Student: The target is the ribonuclease P protein component from Mycobacteriaceae.

Target sequence: MLPARYRMTRSAEFGATVSQGVRAAQPDLVVHTLRQTVDGEGPRIGLVVSKAVGNAVERHRVARRLRHVARALIDELEPADRVVIRALPGSRHAISARLEQELRTALNRALPKSEAAR

Starting binder: EEEELEQEEEEVELEDGEKRYYIIFRASPDYAYVMVFGEDPADFLFFGVKGKNKEEVLKKARKRAEELIKEAQ

Folding the sequences together gives this model.
């Protein structure tokens, strides 16, 4: 379960992340990331699971898996990070380990790197 | 906190039998966001719609989403 403090519930954050964020695509999901200029309390994660994924039961299963996987990766995010995860049709057949690998890869591509590393 | 973005997805069948999807995210009774997916679901358009009430917001959202889907052909 993704704790409520990490859930993206503000429409302005959702809108900004999707429209202005960095996009990274994987076979079974797409990630949009935006690092806000004002640090907030913890990162925020939103989910989009469309009908292209499957029926209501299948979509709920995919959403549950993505929240579980996102929970495991929260430590790799900064408090100002905003992430929207969009499930693609193939996610219906993806086990949690594959979704975790894909999410990790997408986040590594989309999130800003520390300037100190240069 | 009870406010969560509701997501309602619609399917549009094109003249060639292909299907396209869009999702309406309701932020309030008088406002919604719309995400319109392309042929490749990784591609999308995203915009807001205002209306007087839930019915008008949804009507405007559907109309605009369908226009964009047809223009992308």
């Amino acid at each position: 379960m993704l704790p409520a403090r990490y859930r993206m519930t503000r429409s302005a954050e959702f809108g900004a992340t999707v429209s202005q964020g960095v996009r990274a695509a994987q076979p079974d999901l797409v990630v949009h990331t935006l690092r806000q200029t004002v640090d907030g309390e913890g990162p925020r994660i939103g989910l989009v699971v469309s009908k292209a994924v499957g029926n209501a039961v299948e979509r709920h299963r995919v959403a549950r898996r993505l929240r579980h996987v996102a929970r495991a990766l929260i430590d790799e995010l900064e408090p100002a990070d905003r992430v929207v995860i969009r499930a693609l049709p193939g996610s219906r057949h993806a086990i949690s380990a594959r979704l975790e690998q894909e999410l990790r890869t997408a986040l590594n591509r989309a999130l800003p790197k520390s300037e100190a590393a240069r | 906190e009870e406010e969560e973005l509701e997501q309602e997805e619609e399917e549009v069948e094109l003249e060639d039998g292909e299907k396209r999807y869009y999702i309406i995210f309701r932020a309030s009774p008088d406002y919604a966001y719309v995400m319109v997916f392309g042929e490749d679901p990784a591609d999308f358009l995203f915009f807001g719609v205002k209306g007087k009430n839930k019915e008008e917001v949804l009507k405007k959202a559907r109309k605009r989403a369908e226009e964009l889907i047809k223009e992308a052909q």

Tutor: Every structure and binding change here is a computational prediction rather than an observation.

Student: The first trial is E to Q at position 4. This binder loop residue forms a salt bridge with the target's R7.

Tutor: Predicted binding is unchanged. The variant's placement is uncertain, so this says little about the charge's value. The starting design remains the baseline.

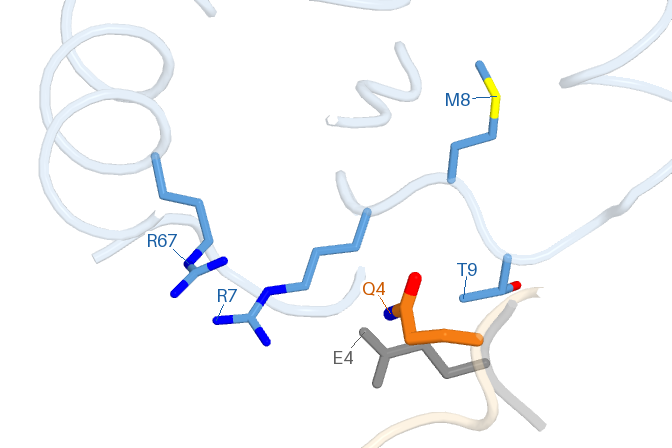
E to Q at position 4 near target R7 and R67, with the old side chain gray, the new orange and target residues blue. These views use one predicted model apiece and draw its polar contacts as dashes; a bond that most other predictions lack is treated as absent in the text.

Student: What about E to D at position 4, with I to F at position 23, which rests against the target's S50?

Tutor: The pair reduces predicted binding. Without a reliable model of the complex, neither the shorter acid nor the bulkier ring can be blamed.

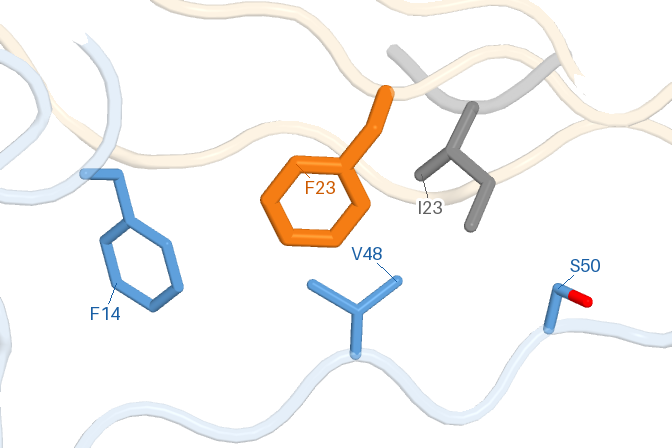
I to F at position 23, near target F14, V48 and S50.

Student: And D to P at position 43? That loop residue only grazes the target's R23.

Tutor: Predicted binding is reduced, and the binding geometry is uncertain. Proline may constrain the loop unfavorably.

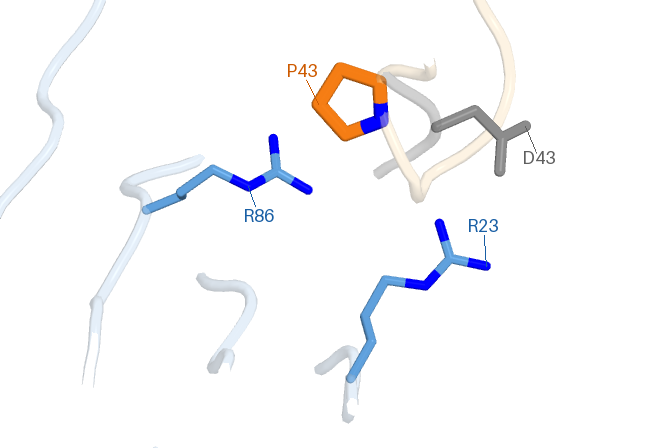
D to P at position 43, overlaid on the earlier pose, near target R23 and R86.

Student: Next come E to Y at position 9 and A to E at position 42. E9 lies against the target's S50 and hydrogen-bonds with K51; A42's backbone bonds to target R23 and R86.

Tutor: Together they reduce predicted binding. No dependable arrangement emerges, so the contacts offer no explanation.

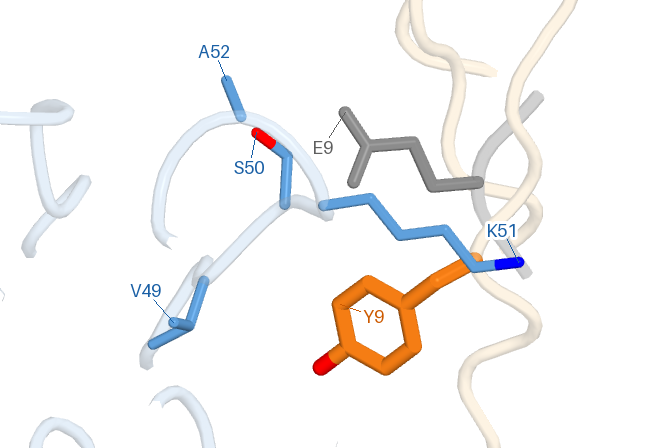
E to Y at position 9, near target S50, K51 and A52.

Student: How about Q to Y at position 7, with F to L at position 37? Q7 hydrogen-bonds to the target's L47 backbone, and F37 touches its S50.

Tutor: Predicted binding is greatly improved, making this the baseline. Y7 lies against the target's V48 and hydrogen-bonds to its V49 backbone, while L37 only brushes S50 and R86. The binder's E9 and R26 gain hydrogen bonds to target S50 and S11. Tyrosine plausibly suits a site offering both a nonpolar surface and an exposed backbone, though this trial cannot divide the credit.

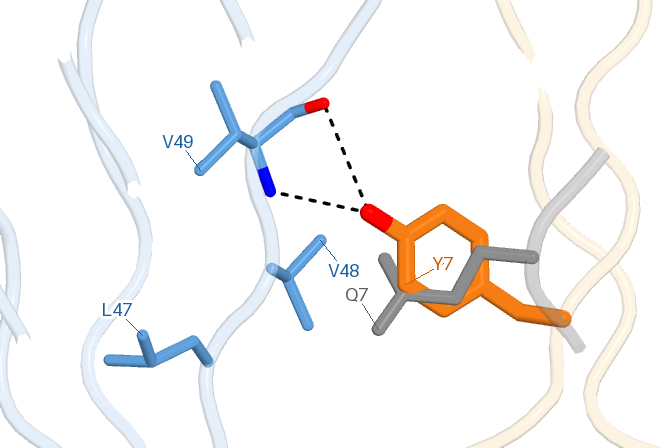
Q to Y at position 7, near target L47, V48 and V49.

Student: Now Y to D at position 21 and F to W at position 25. Y21 covers the target's K51 and A52, and F25 its F14 and V48.

Tutor: Predicted binding is reduced. D21 makes no lasting contact, and W25 keeps F14 but trades V48 for S11. Either loss of packing could be responsible.

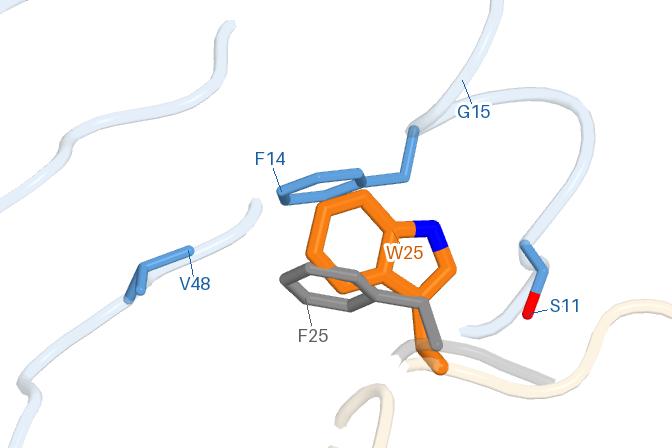
F to W at position 25, near target S11, F14 and V48.

Student: What about going back, L to F at position 37, where leucine just skims the target's S50 and R86?

Tutor: Predicted binding is sharply reduced. The ring presses more closely on both, while the binder's A42 loses target L88. Extra bulk may disturb the neighboring fit, which suggests leucine contributed to the earlier gain.

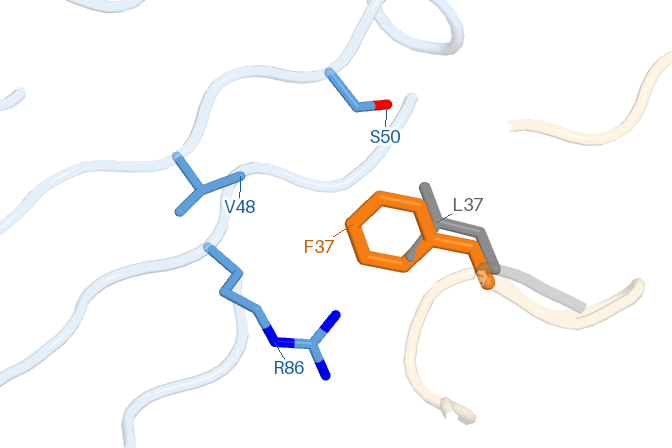
L to F at position 37, near target V48, S50 and R86.

Student: And F to L at position 25 alone, where the ring spans the target's F14 and V48?

Tutor: That reduces predicted binding. Leucine keeps F14 but loses V48, so it seems too small to cover this hydrophobic patch.

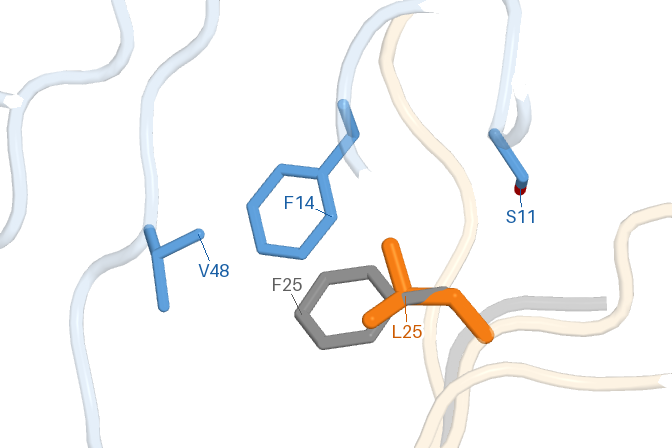
F to L at position 25, near target F14 and V48.

Student: Suppose we combine E to W at position 2 with F to R at position 25. E2 forms a salt bridge with the target's R7, and F25 sits on that patch.

Tutor: The reduction in predicted binding is large. W2 spreads over target L2, R7, I45, G46, L47 and R67, but binder E4 loses its salt bridge to R67, and neither R25 nor Y7 reaches V48. Burying a charge at 25 may be costly, though the two replacements cannot be separated.

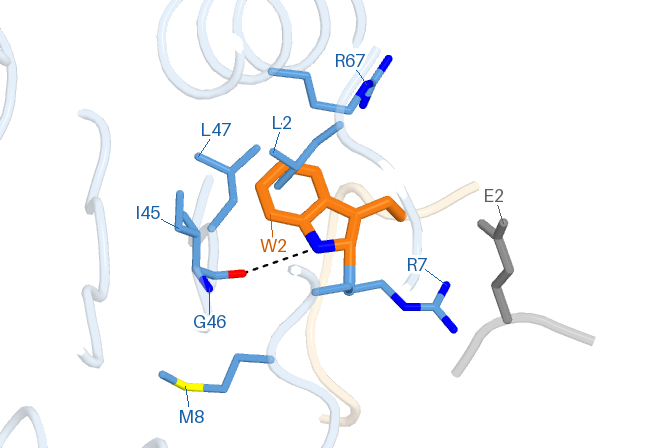
E to W at position 2, with the old binder overlaid on the new pose, near target R7, L47 and R67.

Student: What of L to M at position 37, again beside the target's S50 and R86?

Tutor: Predicted binding is strongly reduced. Methionine contacts V48 and R86, while binder E2 loses target R7 and binder E9 loses its bond to S50. Like phenylalanine, it reaches farther than leucine and may push the partners out of alignment.

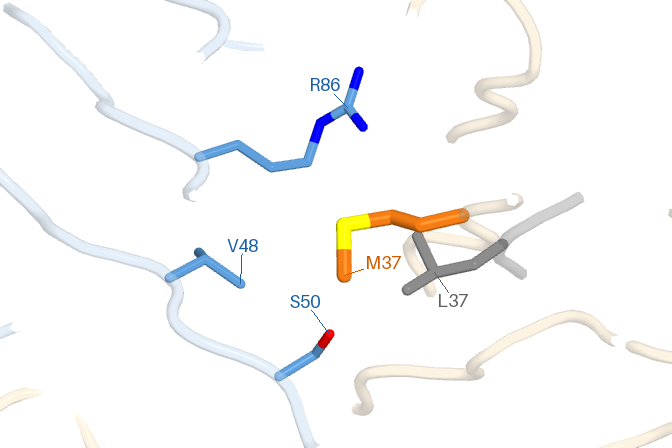
L to M at position 37, near target V48, S50 and R86.

Student: Then A to G at position 42? Besides its backbone bonds to the target's R23 and R86, the alanine touches L88.

Tutor: This leaves predicted binding reduced. The bonds survive, but the L88 contact goes with the methyl group. Glycine may also loosen the loop.

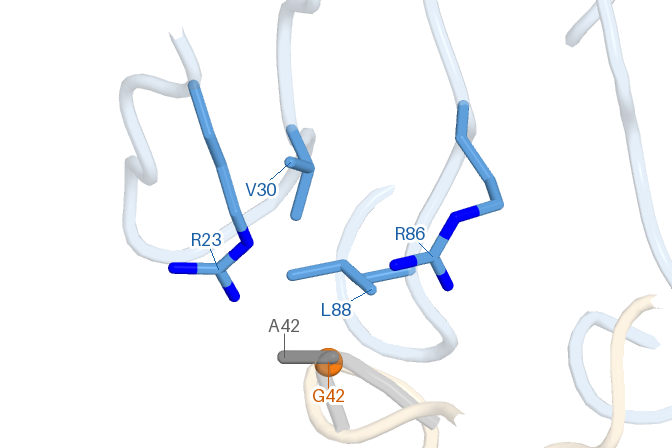
A to G at position 42, near target R23, R86 and L88.

Student: How does F to Y at position 25 fare, over the target's F14 and V48?

Tutor: Predicted binding is greatly reduced. Y25 retains only F14, and binder Y7 also loses V48. The added hydroxyl probably fits poorly in this nonpolar spot.

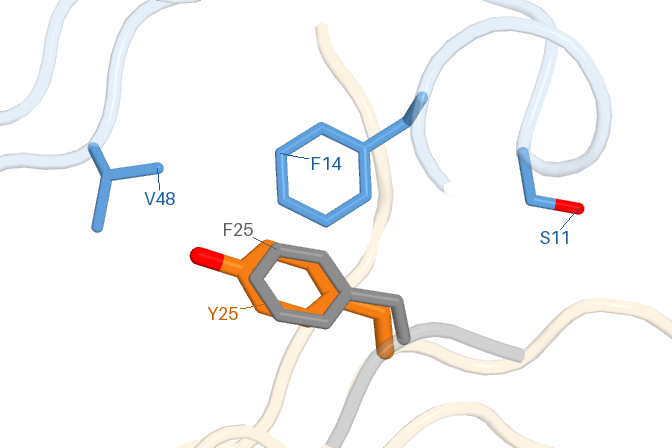
F to Y at position 25, near target F14 and V48.

Student: And Y to E at position 7? The tyrosine contacts the target's V48 and bonds to its V49 backbone.

Tutor: A large reduction in predicted binding follows. Glutamate gives up both and scarcely reaches L47, and the binder's salt bridges to target R7 and R67 disappear. The tyrosine appears to anchor this end of the binder.

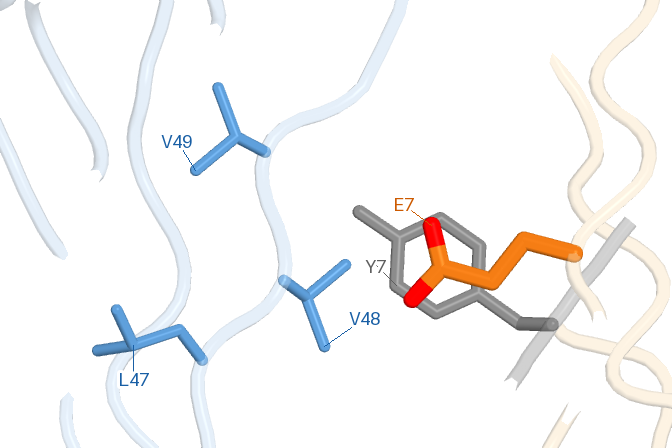
Y to E at position 7, near target L47, V48 and V49.

Student: Next is Y to K at position 33, whose ring lies on the target's S11 and G15.

Tutor: Predicted binding is much reduced, with no trustworthy placement. Glycine leaves a flat spot on the target's helix, which a ring may cover better than a flexible, charged lysine.

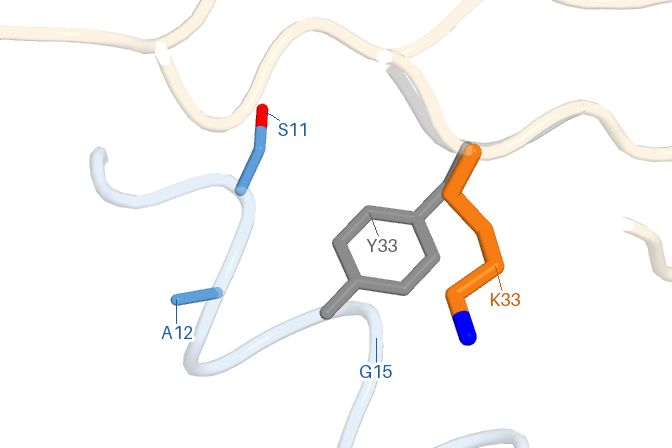
Y to K at position 33, overlaid on the earlier pose, near target S11 and G15.

Student: What about E to D at position 9? E9 contacts the target's S50 and K51 and hydrogen-bonds to both.

Tutor: Predicted binding is improved, and this becomes the baseline. D9 keeps the packing and its own backbone bond to K51 but drops the other hydrogen bonds, while binder I23 regains S50. The shorter acid may fit more snugly, though the contacts don't clearly explain the gain.

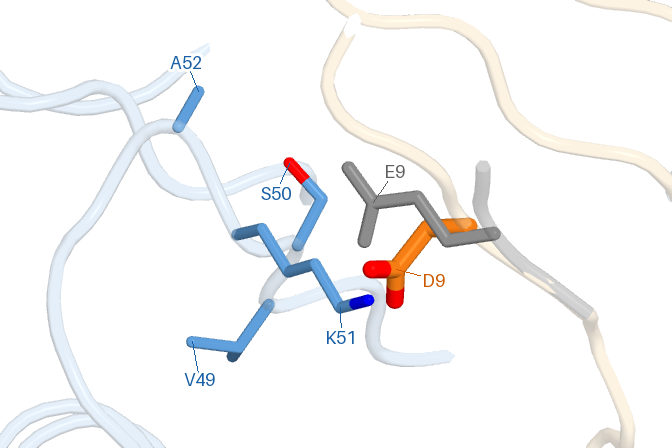
E to D at position 9, near target S50 and K51.

Student: Now A to Q at position 42 and F to W at position 46. A42 meets the target's R23 and L88; F46 lies along its F14, G15, V18 and S19.

Tutor: Predicted binding is reduced. Q42 adds contacts with target A25 and R86, and W46 hydrogen-bonds to S19, but binder Y33 loses S11 and binder M35 loses V18. One or both larger side chains may displace useful packing.

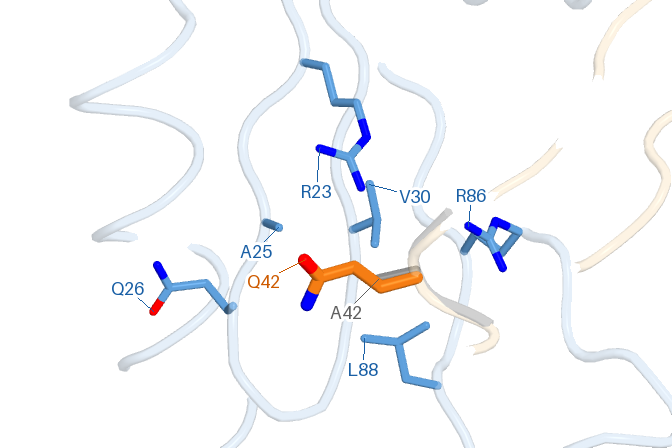
A to Q at position 42, near target R23, A25, R86 and L88.

Student: And F to L at position 25, with F to R at position 44? F25 covers the target's F14 and V48, and F44 its V18 and H32.

Tutor: The pair greatly reduces predicted binding and leaves the geometry in doubt. Leucine was already unfavorable alone; arginine may add repulsion from the target's nearby R23 and R86.

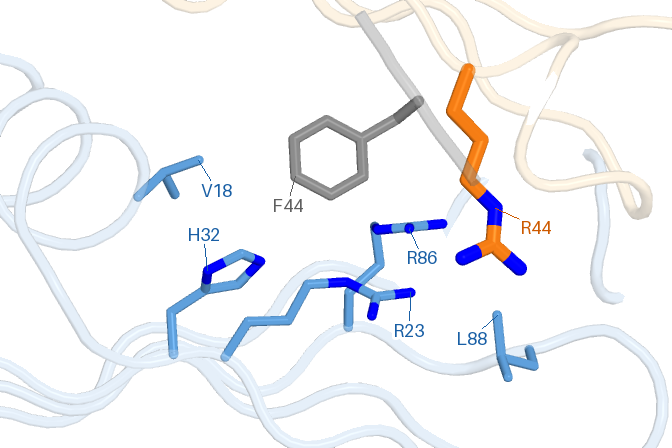
F to R at position 44, overlaid on the earlier pose, near target V18, R23, H32 and R86.

Student: How about I to L at position 23, against the target's S50?

Tutor: It improves predicted binding and becomes the baseline. L23 touches the same S50, so the contacts don't reveal why; its different branching may fit better.

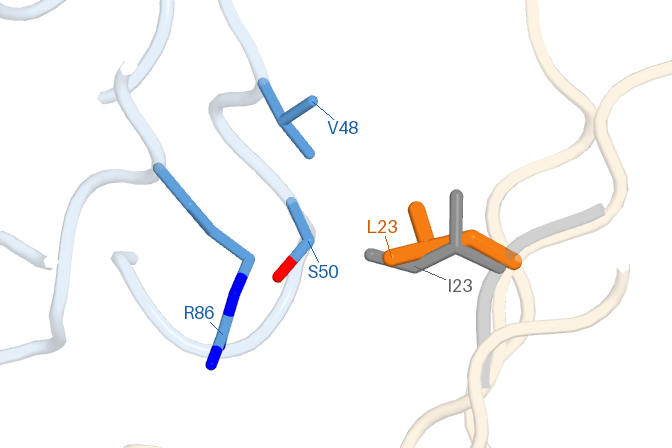
I to L at position 23, near target V48, S50 and R86.

Student: Which design is best overall, and what does this target want?

Tutor: The best carries Y7, D9, L23 and L37, with a confidently modelled interface and predicted binding greatly improved over the start.

Final binder: EEEELEYEDEEVELEDGEKRYYLIFRASPDYAYVMVLGEDPADFLFFGVKGKNKEEVLKKARKRAEELIKEAQ

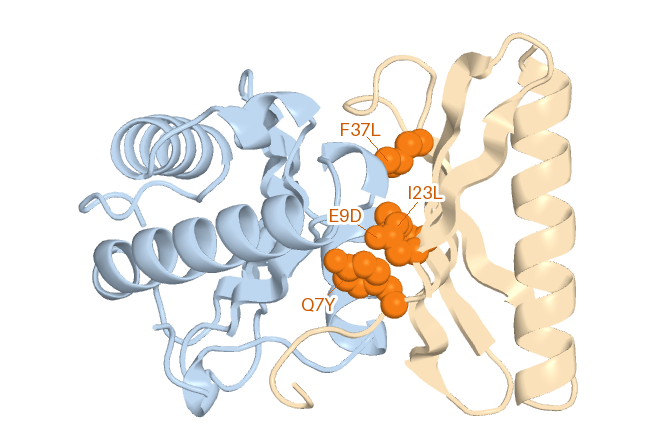
The final complex, with the target pale blue, the binder pale orange and side chains that differ from the start as orange spheres.

Tutor: The predictions favor tyrosine at binder position 7, against target V48 and the V49 backbone, and phenylalanine at 25, bridging F14 and V48. Near the target's S50 they favor compact side chains: aspartate at 9 and leucine at 23 and 37. Alanine at 42 preserves the L88 contact beside the loop's backbone bonds to R86.

The modelled interface also uses binder Y33, F44 and F46 along the target's F14 to V18 stretch, and Y21 on its K51 and A52, although only Y33 was replaced alone. The predictions argue against longer or bulkier residues at 37, polar or resized ones at 25, charges in place of the rings at 7 and 33, glycine at 42 and proline at 43.